Target, Carrier domain-containing protein: MNTAPRYIALRRILSESARLDVPVDQIEDATDLYDHGLSSLATVQIMLAVEDAFDIEIPDAMLTRRLFQSIDSLAAAVLSLAVNKAEV

Starting nanobody binder, numbered sequentially along its chain: EVQLVESGGRLVRTGGSLRLSCAASGFTVSTADMGWFRQAPGKEREVVAAILGPEGRTTHASFVKGRFTISRDNAKNTVYLQMNSLKPEDTAVYYCAADFRDEARGGERTEYWGQGTQVTVSS

The predicted pose of the binder on its target:
Amino acid sequence: MNTAPRYIALRRILSESARLDVPVDQIEDATDLYDHGLSSLATVQIMLAVEDAFDIEIPDAMLTRRLFQSIDSLAAAVLSLAVNKAEV
Amino acid sequence: EVQLVESGGRLVRTGGSLRLSCAASGFTVSTADMGWFRQAPGKEREVVAAILGPEGRTTHASFVKGRFTISRDNAKNTVYLQMNSLKPEDTAVYYCAADFRDEARGGERTEYWGQGTQVTVSS
């Protein structure tokens, strides 16, 4: 389990918004979230919560099933977008 | 019994406008997460817009930015998608979806879908 701040924040978001069939602390970073009941409208809630928490805007090209596949995929997107925003 | 019935899809010209309706029964739209999704042939279903919970926070996909608007009429228990400046790439089946605690399923949150309504935008 990765303990970086973005992973901690993502696990909190998922526990509040994803409505998964197991507690988030039982889900590994690479675990497929759709296998644990992630719904289509839950992905919208997660997207908004991630944008709010990390002060980023997720581009349309990134809003695919793949983005929400796992904690790892969300964490990679957050890192990429935060670096681009902060590169000034 | 939970039902979502979309209507309003039809053939329109590029630059035209449509309003889609999603009439809901068996639950109250004002307390649910509601959304419009679309699926073109050979593509994955994608979110178009959502209106979330009793607070009614809205979000719209950036590919419809400034052109489409989700809204709800709580008195009619209906969600709308106003579609302006339509383009051929907006051609798709549009689906209404809801996510809420369903007492008939023991209070579990459940996601429901309508049958879809076809929107076709000609060049």

All structures and outcomes here come from computed predictions, not from measurements.

## Variant 1: p.Glu111Ser

Claim: the p.Glu111Ser variant and the starting sequence are expected to bind the target about equally. True or false?

Prediction: False; the variant is expected to bind far worse. Glu111, in the binder's CDR3 loop, rests against target Ser39 and Ser40 and hydrogen-bonds to the backbone of Ser40 and Leu41. Serine is uncharged and probably too short to make those bonds, and no reliable binding pose emerges.

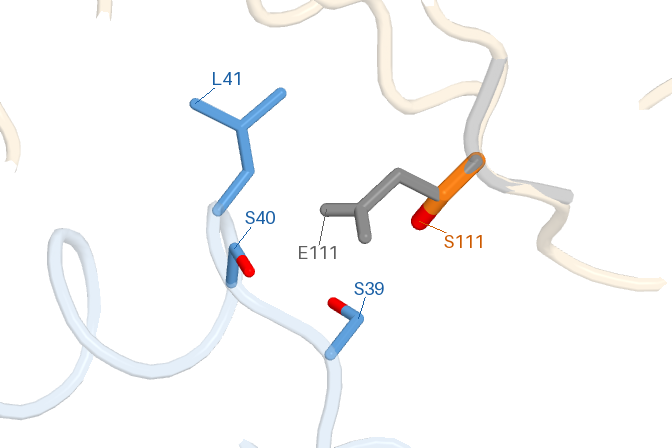
p.Glu111Ser overlaid on the starting pose, with the old side chain gray, the new one orange, and target Ser39, Ser40 and Leu41 blue. In every panel, a dashed line is a polar contact in that particular model; only those that persist from model to model count as bonds in the text.

## Variant 2: p.Arg109Tyr

Does p.Arg109Tyr improve predicted binding to the target?

Prediction: Yes. Arg109 in CDR3 holds a positive charge close to the target's equally positive Arg19. Tyrosine keeps the contact without the charge, which probably relieves repulsion. Binder Asp33 also gains a salt bridge to Arg19 and contact with target Leu41. This variant becomes the parent sequence, the best design so far and the basis for further replacements.

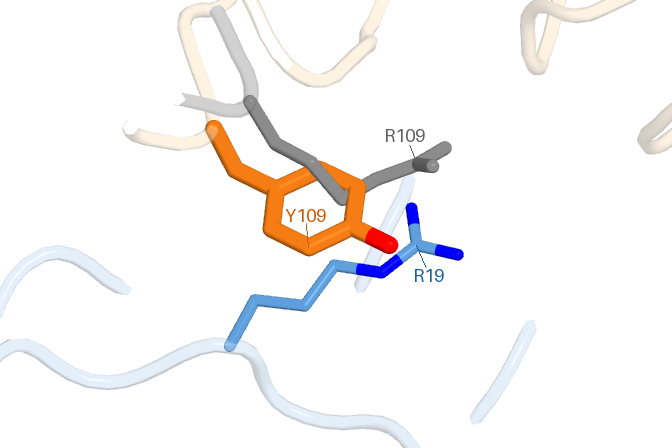
p.Arg109Tyr beside target Arg19.

## Variant 3: p.Glu111Arg

Does p.Glu111Arg hurt the nanobody's modelled binding?

Prediction: Yes, it hurts greatly. In the parent sequence, Glu111 hydrogen-bonds to target Ser39 and to the backbone of Ser40 and Leu41. A carboxylate can accept hydrogen bonds from backbone NH groups, whereas arginine's side chain is a donor. That mismatch may be why the variant cannot be placed confidently on the target.

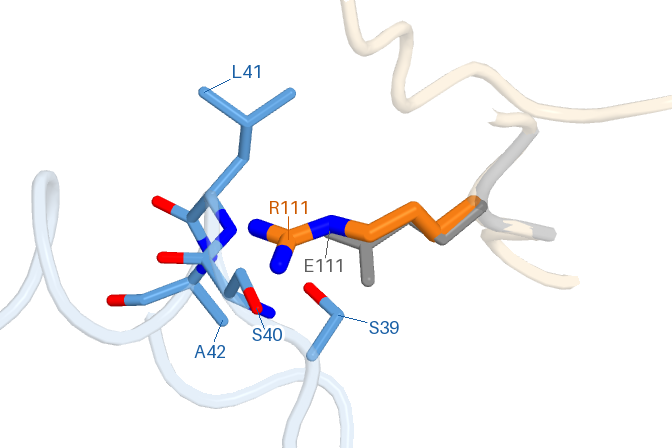
p.Glu111Arg overlaid on the parent pose, with target Ser39, Ser40, Leu41 and Ala42.

## Variant 4: p.Arg105Asn and p.Tyr109Trp

Could you say whether p.Arg105Asn together with p.Tyr109Trp is a favourable change?

Prediction: Yes, favourable, and both CDR3 replacements enter the parent sequence. Binder position 105 has no consistent target contact as either arginine or asparagine. Tryptophan at 109 lies against target Arg19, as tyrosine does, and its broader ring may suit a cation–π interaction better. That is a plausible source of the gain, but neither replacement is tested alone.

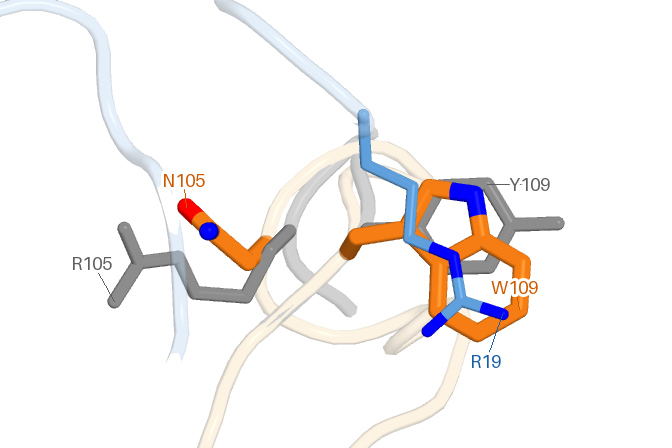
p.Tyr109Trp and p.Arg105Asn, with target Arg19.

## Variant 5: p.Asp33Trp

Where does the p.Asp33Trp variant stand relative to the parent sequence in computed binding?

Prediction: Far behind it. Asp33, in the binder's CDR1, forms a salt bridge with target Arg19, hydrogen-bonds to Gln45 and touches Leu41. With tryptophan, no dependable complex emerges. Losing the carboxylate probably removes the polar links, and the large ring may add crowding.

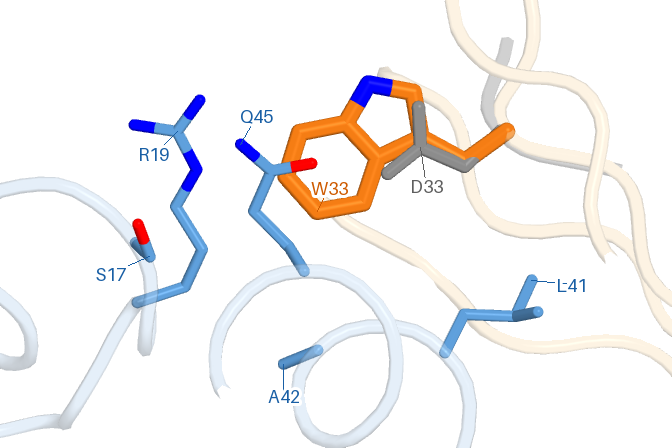
p.Asp33Trp among target Ser17, Arg19, Leu41, Ala42 and Gln45.

## Variant 6: p.Trp109Arg

What's the verdict on p.Trp109Arg?

Prediction: Unfavourable, with much weaker modelled binding. The binder's original arginine still reaches target Arg19, but it brings like charges together again, and binder Asp33 loses its contact with target Leu41. Because Asn105 stays in place, this comparison shows that position 109 matters in its own right.

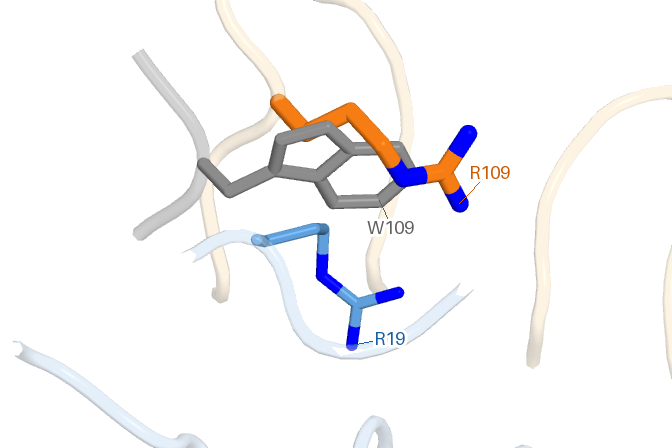
p.Trp109Arg next to target Arg19.

## Variant 7: p.Glu111Asp

Claim: the p.Glu111Asp variant and the parent sequence have about equal predicted binding. True or false?

Prediction: False; the variant fares far worse. Aspartate keeps the charge and still touches target Ser39, but it loses the contact with Ser40 and the hydrogen bonds to the Ser40 and Leu41 backbone. Binder Asp33 also parts from Leu41. The side chain is only one methylene shorter, so charge appears to be insufficient without reach.

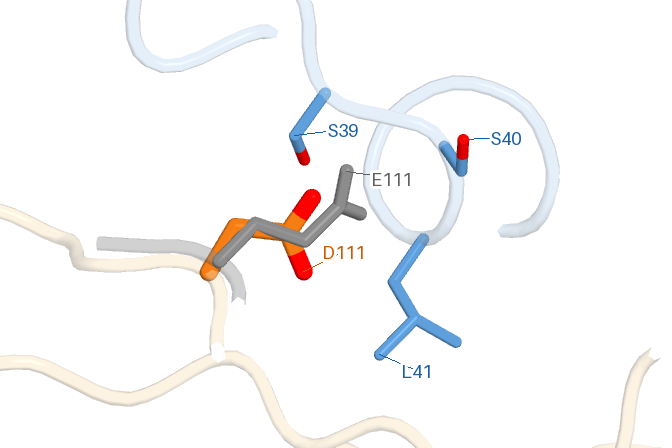
p.Glu111Asp with target Ser39, Ser40 and Leu41.

## Variant 8: p.Asp99Trp

Does p.Asp99Trp improve computed binding?

Prediction: No, it makes it much worse. Asp99, in the binder's CDR3, pairs with the charge of target Arg19, hydrogen-bonds to Ser39 and leans on Leu41. The tryptophan variant has no trustworthy pose. A bulky, neutral ring cannot form the salt bridge and may not fit between these neighbours.

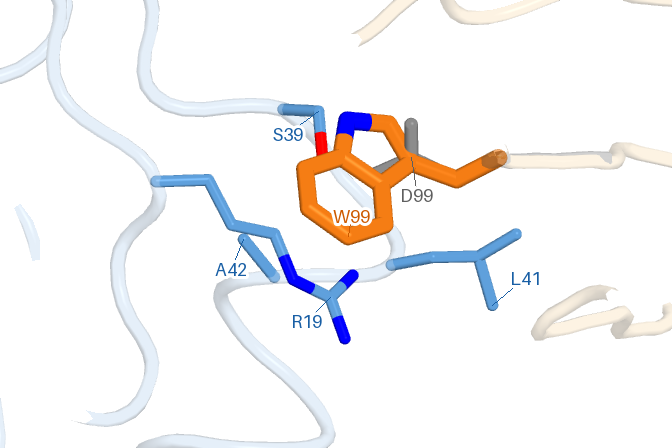
p.Asp99Trp overlaid on the parent pose, with target Arg19, Ser39, Leu41 and Ala42.

## Variant 9: p.Asp99Glu

Does p.Asp99Glu hurt predicted binding?

Prediction: No, it helps. Glutamate preserves the salt bridge to target Arg19, the hydrogen bond to Ser39 and the contact with Leu41, and it now also nestles against Arg19. The extra methylene seems to allow a closer fit while keeping the useful charge. Glu99 joins Asn105 and Trp109 in the parent sequence.

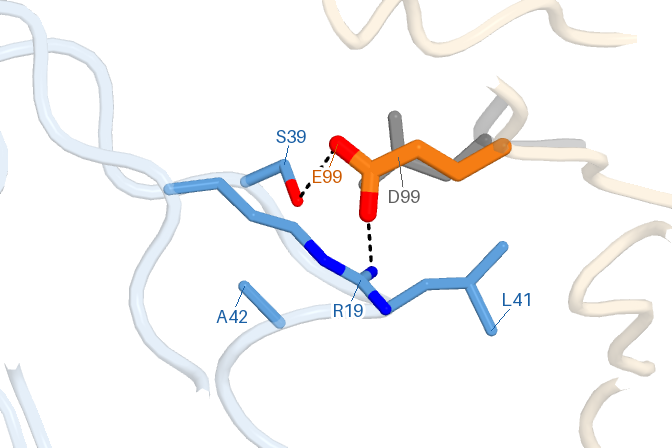
p.Asp99Glu with target Arg19, Ser39, Leu41 and Ala42.

## Variant 10: p.Glu103Tyr

Could you say whether p.Glu103Tyr is favourable for modelled binding?

Prediction: Neutral, neither favourable nor harmful. This CDR3 position makes no lasting contact with the target as glutamate or as tyrosine, which probably explains why trading an acid for an aromatic ring matters so little. The parent sequence keeps Glu103.

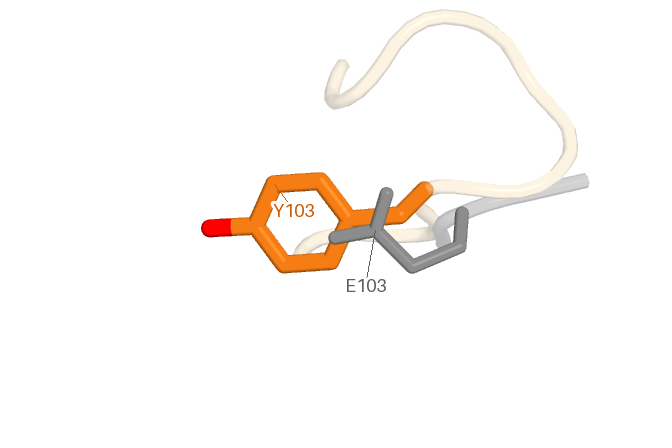
p.Glu103Tyr, with no target residue close enough to draw.

## Variant 11: p.Trp109Val

Where does p.Trp109Val leave predicted binding relative to the parent sequence?

Prediction: Far behind. Valine still touches target Arg19, so the contact partners alone do not explain the drop. One reading is that a small, branched side chain cannot supply the flat aromatic face that suits arginine's guanidinium group. Being uncharged is apparently only part of what position 109 needs.

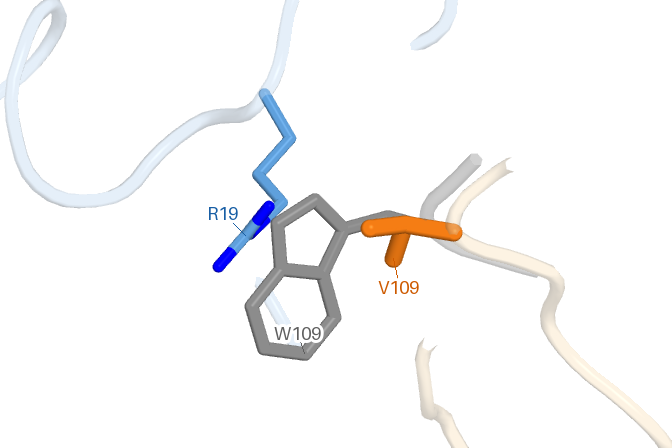
p.Trp109Val beside target Arg19.

## Variant 12: p.Glu111Leu

What's the verdict on p.Glu111Leu?

Prediction: Unfavourable, with far weaker binding expected. Leucine has roughly the bulk of glutamate, but its hydrocarbon side chain cannot hydrogen-bond to the backbone of target Ser40 and Leu41. The variant's placement on the target becomes uncertain, suggesting that filling the space is no substitute for those bonds.

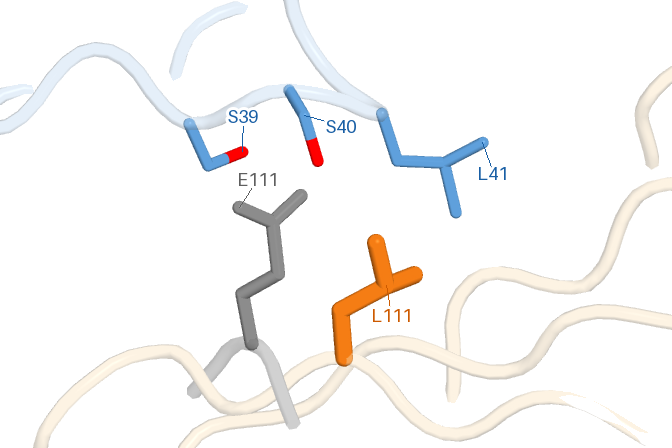
p.Glu111Leu with target Ser39, Ser40 and Leu41.

## Variant 13: p.Ala104Ser

Claim: the p.Ala104Ser variant and the parent sequence are modelled to bind about equally. True or false?

Prediction: True, about equally. Neither alanine nor serine at this CDR3 position engages the target consistently, so the added hydroxyl seems to find no partner there. The replacement is not carried forward.

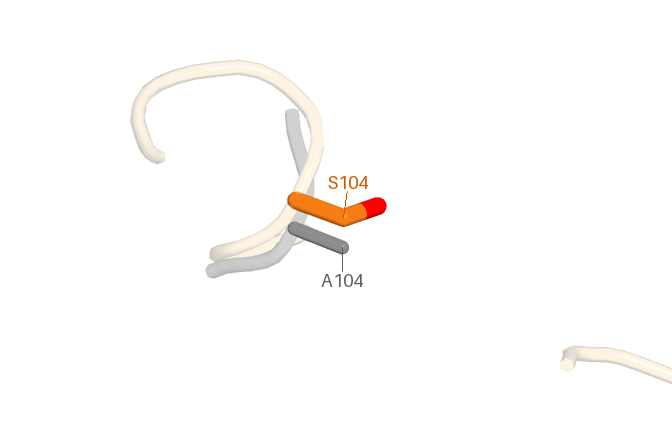
p.Ala104Ser, with no target residue near enough to show.

## Variant 14: p.Asp33Gly

Does p.Asp33Gly improve predicted binding to the target?

Prediction: No, it makes it far worse. Glycine gives up the salt bridge to target Arg19 and the hydrogen bond to Gln45, leaving only a glancing contact with Leu41. Since both tiny glycine and bulky tryptophan fare badly at binder position 33, the missing carboxylate is the likeliest shared cause.

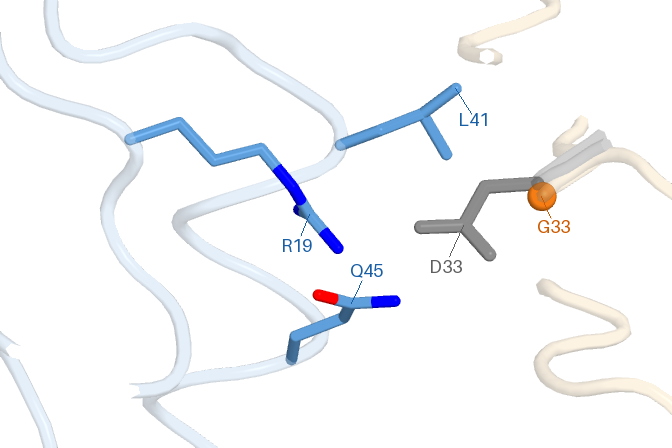
p.Asp33Gly with target Arg19, Leu41 and Gln45.

## Variant 15: p.Ala98Ile and p.Glu111Asn

Do p.Ala98Ile and p.Glu111Asn together hurt computed binding?

Prediction: Yes, severely. In the parent's CDR3, Ala98 just grazes target Leu41, while Glu111 holds the backbone of Ser40 and Leu41. The variant yields no convincing pose. Asparagine is shorter than glutamate and neutral, so the result fits the other losses at 111, but isoleucine could also crowd position 98. Their effects cannot be separated.

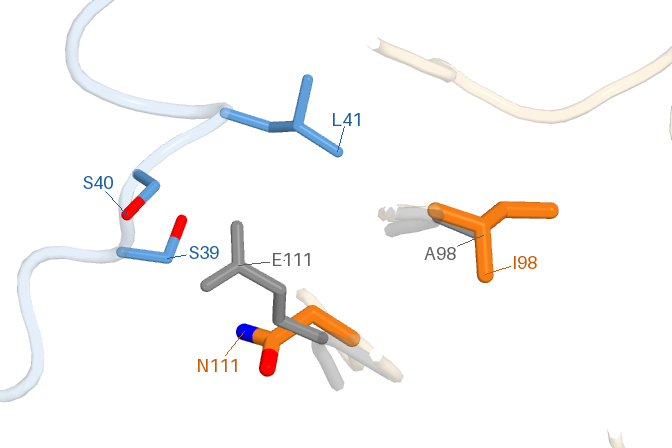
p.Glu111Asn and p.Ala98Ile overlaid on the parent pose, with target Ser39, Ser40 and Leu41.

## Variant 16: p.Arg57Gly and p.Ala98Val

Could you say whether combining p.Arg57Gly with p.Ala98Val is favourable?

Prediction: No, strongly unfavourable. Arg57, in the binder's CDR2, lies along target Leu48 and forms a salt bridge with Asp52, and glycine has no side chain for either role. Valine adds branching where binder Ala98 only brushes target Leu41. The complex is no longer modelled with confidence, and either replacement, or both, could be responsible.

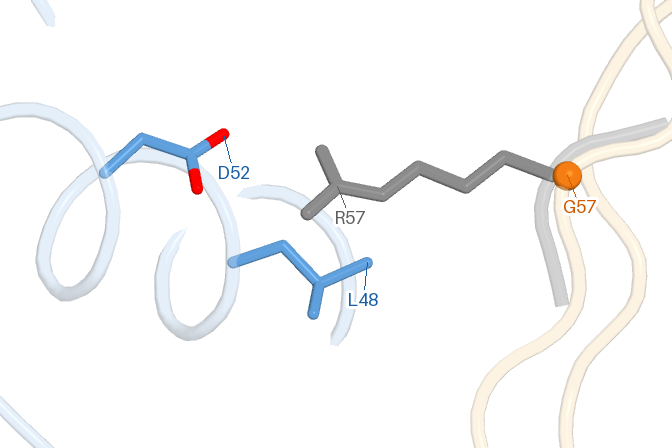
p.Arg57Gly overlaid on the parent pose, with target Leu48 and Asp52.

## Variant 17: p.Glu111Thr

Where does the p.Glu111Thr variant stand against the parent sequence in modelled binding?

Prediction: A long way behind. Threonine keeps only a faint contact with target Ser39 and loses glutamate's hydrogen bonds to the Ser40 and Leu41 backbone. As with serine, a hydroxyl on a short side chain appears unable to stand in for a carboxylate on a long one.

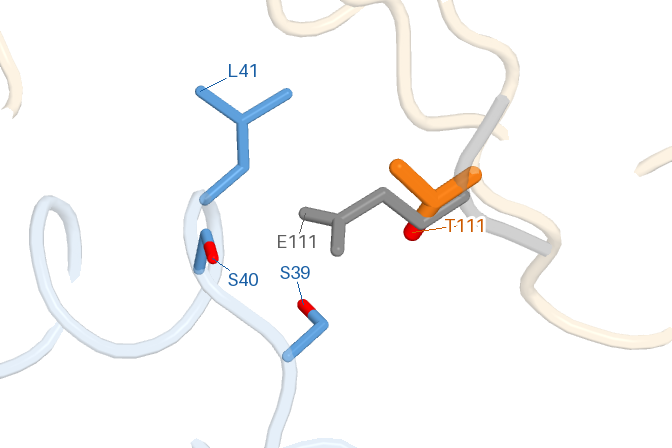
p.Glu111Thr with target Ser39, Ser40 and Leu41.

## Variant 18: p.Ala50Met

What's the verdict on p.Ala50Met?

Prediction: Unfavourable, with much weaker computed binding. Ala50, in the binder's CDR2, makes only slight contact with target Val44. Methionine could in principle extend that hydrophobic contact, yet the variant settles into no reliable pose. There may be too little room for the longer side chain, and the parent sequence keeps alanine.

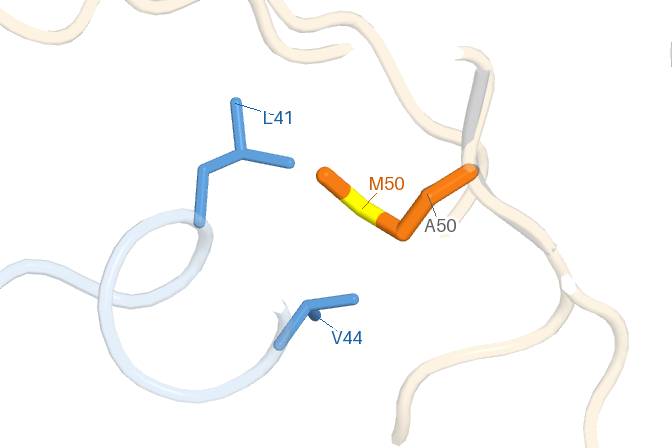
p.Ala50Met overlaid on the parent pose, with target Leu41 and Val44.

## What this target wants from a binder

The best design overall carries p.Asp99Glu, p.Arg105Asn and p.Arg109Trp. It is predicted to bind far better than the starting sequence, and its interface is modelled with confidence.

Final sequence: EVQLVESGGRLVRTGGSLRLSCAASGFTVSTADMGWFRQAPGKEREVVAAILGPEGRTTHASFVKGRFTISRDNAKNTVYLQMNSLKPEDTAVYYCAAEFRDEANGGEWTEYWGQGTQVTVSS

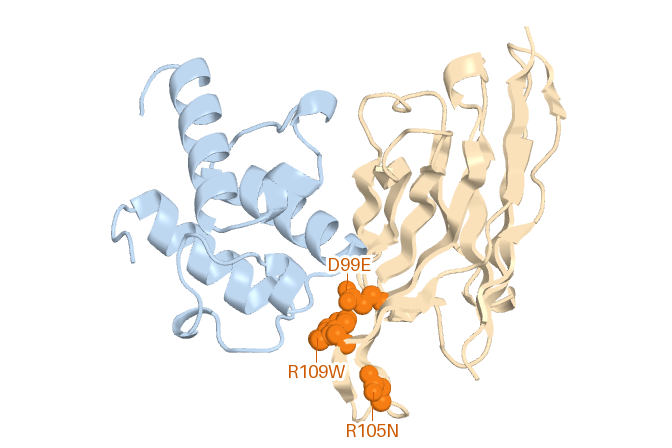
The whole final complex, with the target pale blue, the binder pale orange and the side chains that differ from the start as orange spheres.

The predictions favour surrounding target Arg19 with acidic and aromatic side chains. Binder Asp33 and Glu99 form salt bridges to it while hydrogen-bonding to target Gln45 and Ser39, respectively, and Trp109 lies against it. They also favour glutamate at binder position 111, which reaches the backbone of target Ser40 and Leu41. Every alternative tried there does far worse, even aspartate.

Other contacts complete the modelled interface, although none is tested in isolation. Binder Arg57 pairs with target Asp52 and, with binder Thr59, covers target Leu48. In the binder's framework, Phe37 meets target Ser40 and Leu41, Trp113 meets Ser40, Val47 meets Val44, and Ser62 and Phe63 hydrogen-bond to target Asp60.

On the binder, the predictions argue against a positive charge or a small aliphatic side chain at 109, removing the acids at 33, 99 or 111, and adding bulk at 50. Larger residues at 98 are suspect, but appear only alongside other replacements. The replacements tried at 103 and 104, which have no steady contact with the target, leave predicted binding essentially unchanged.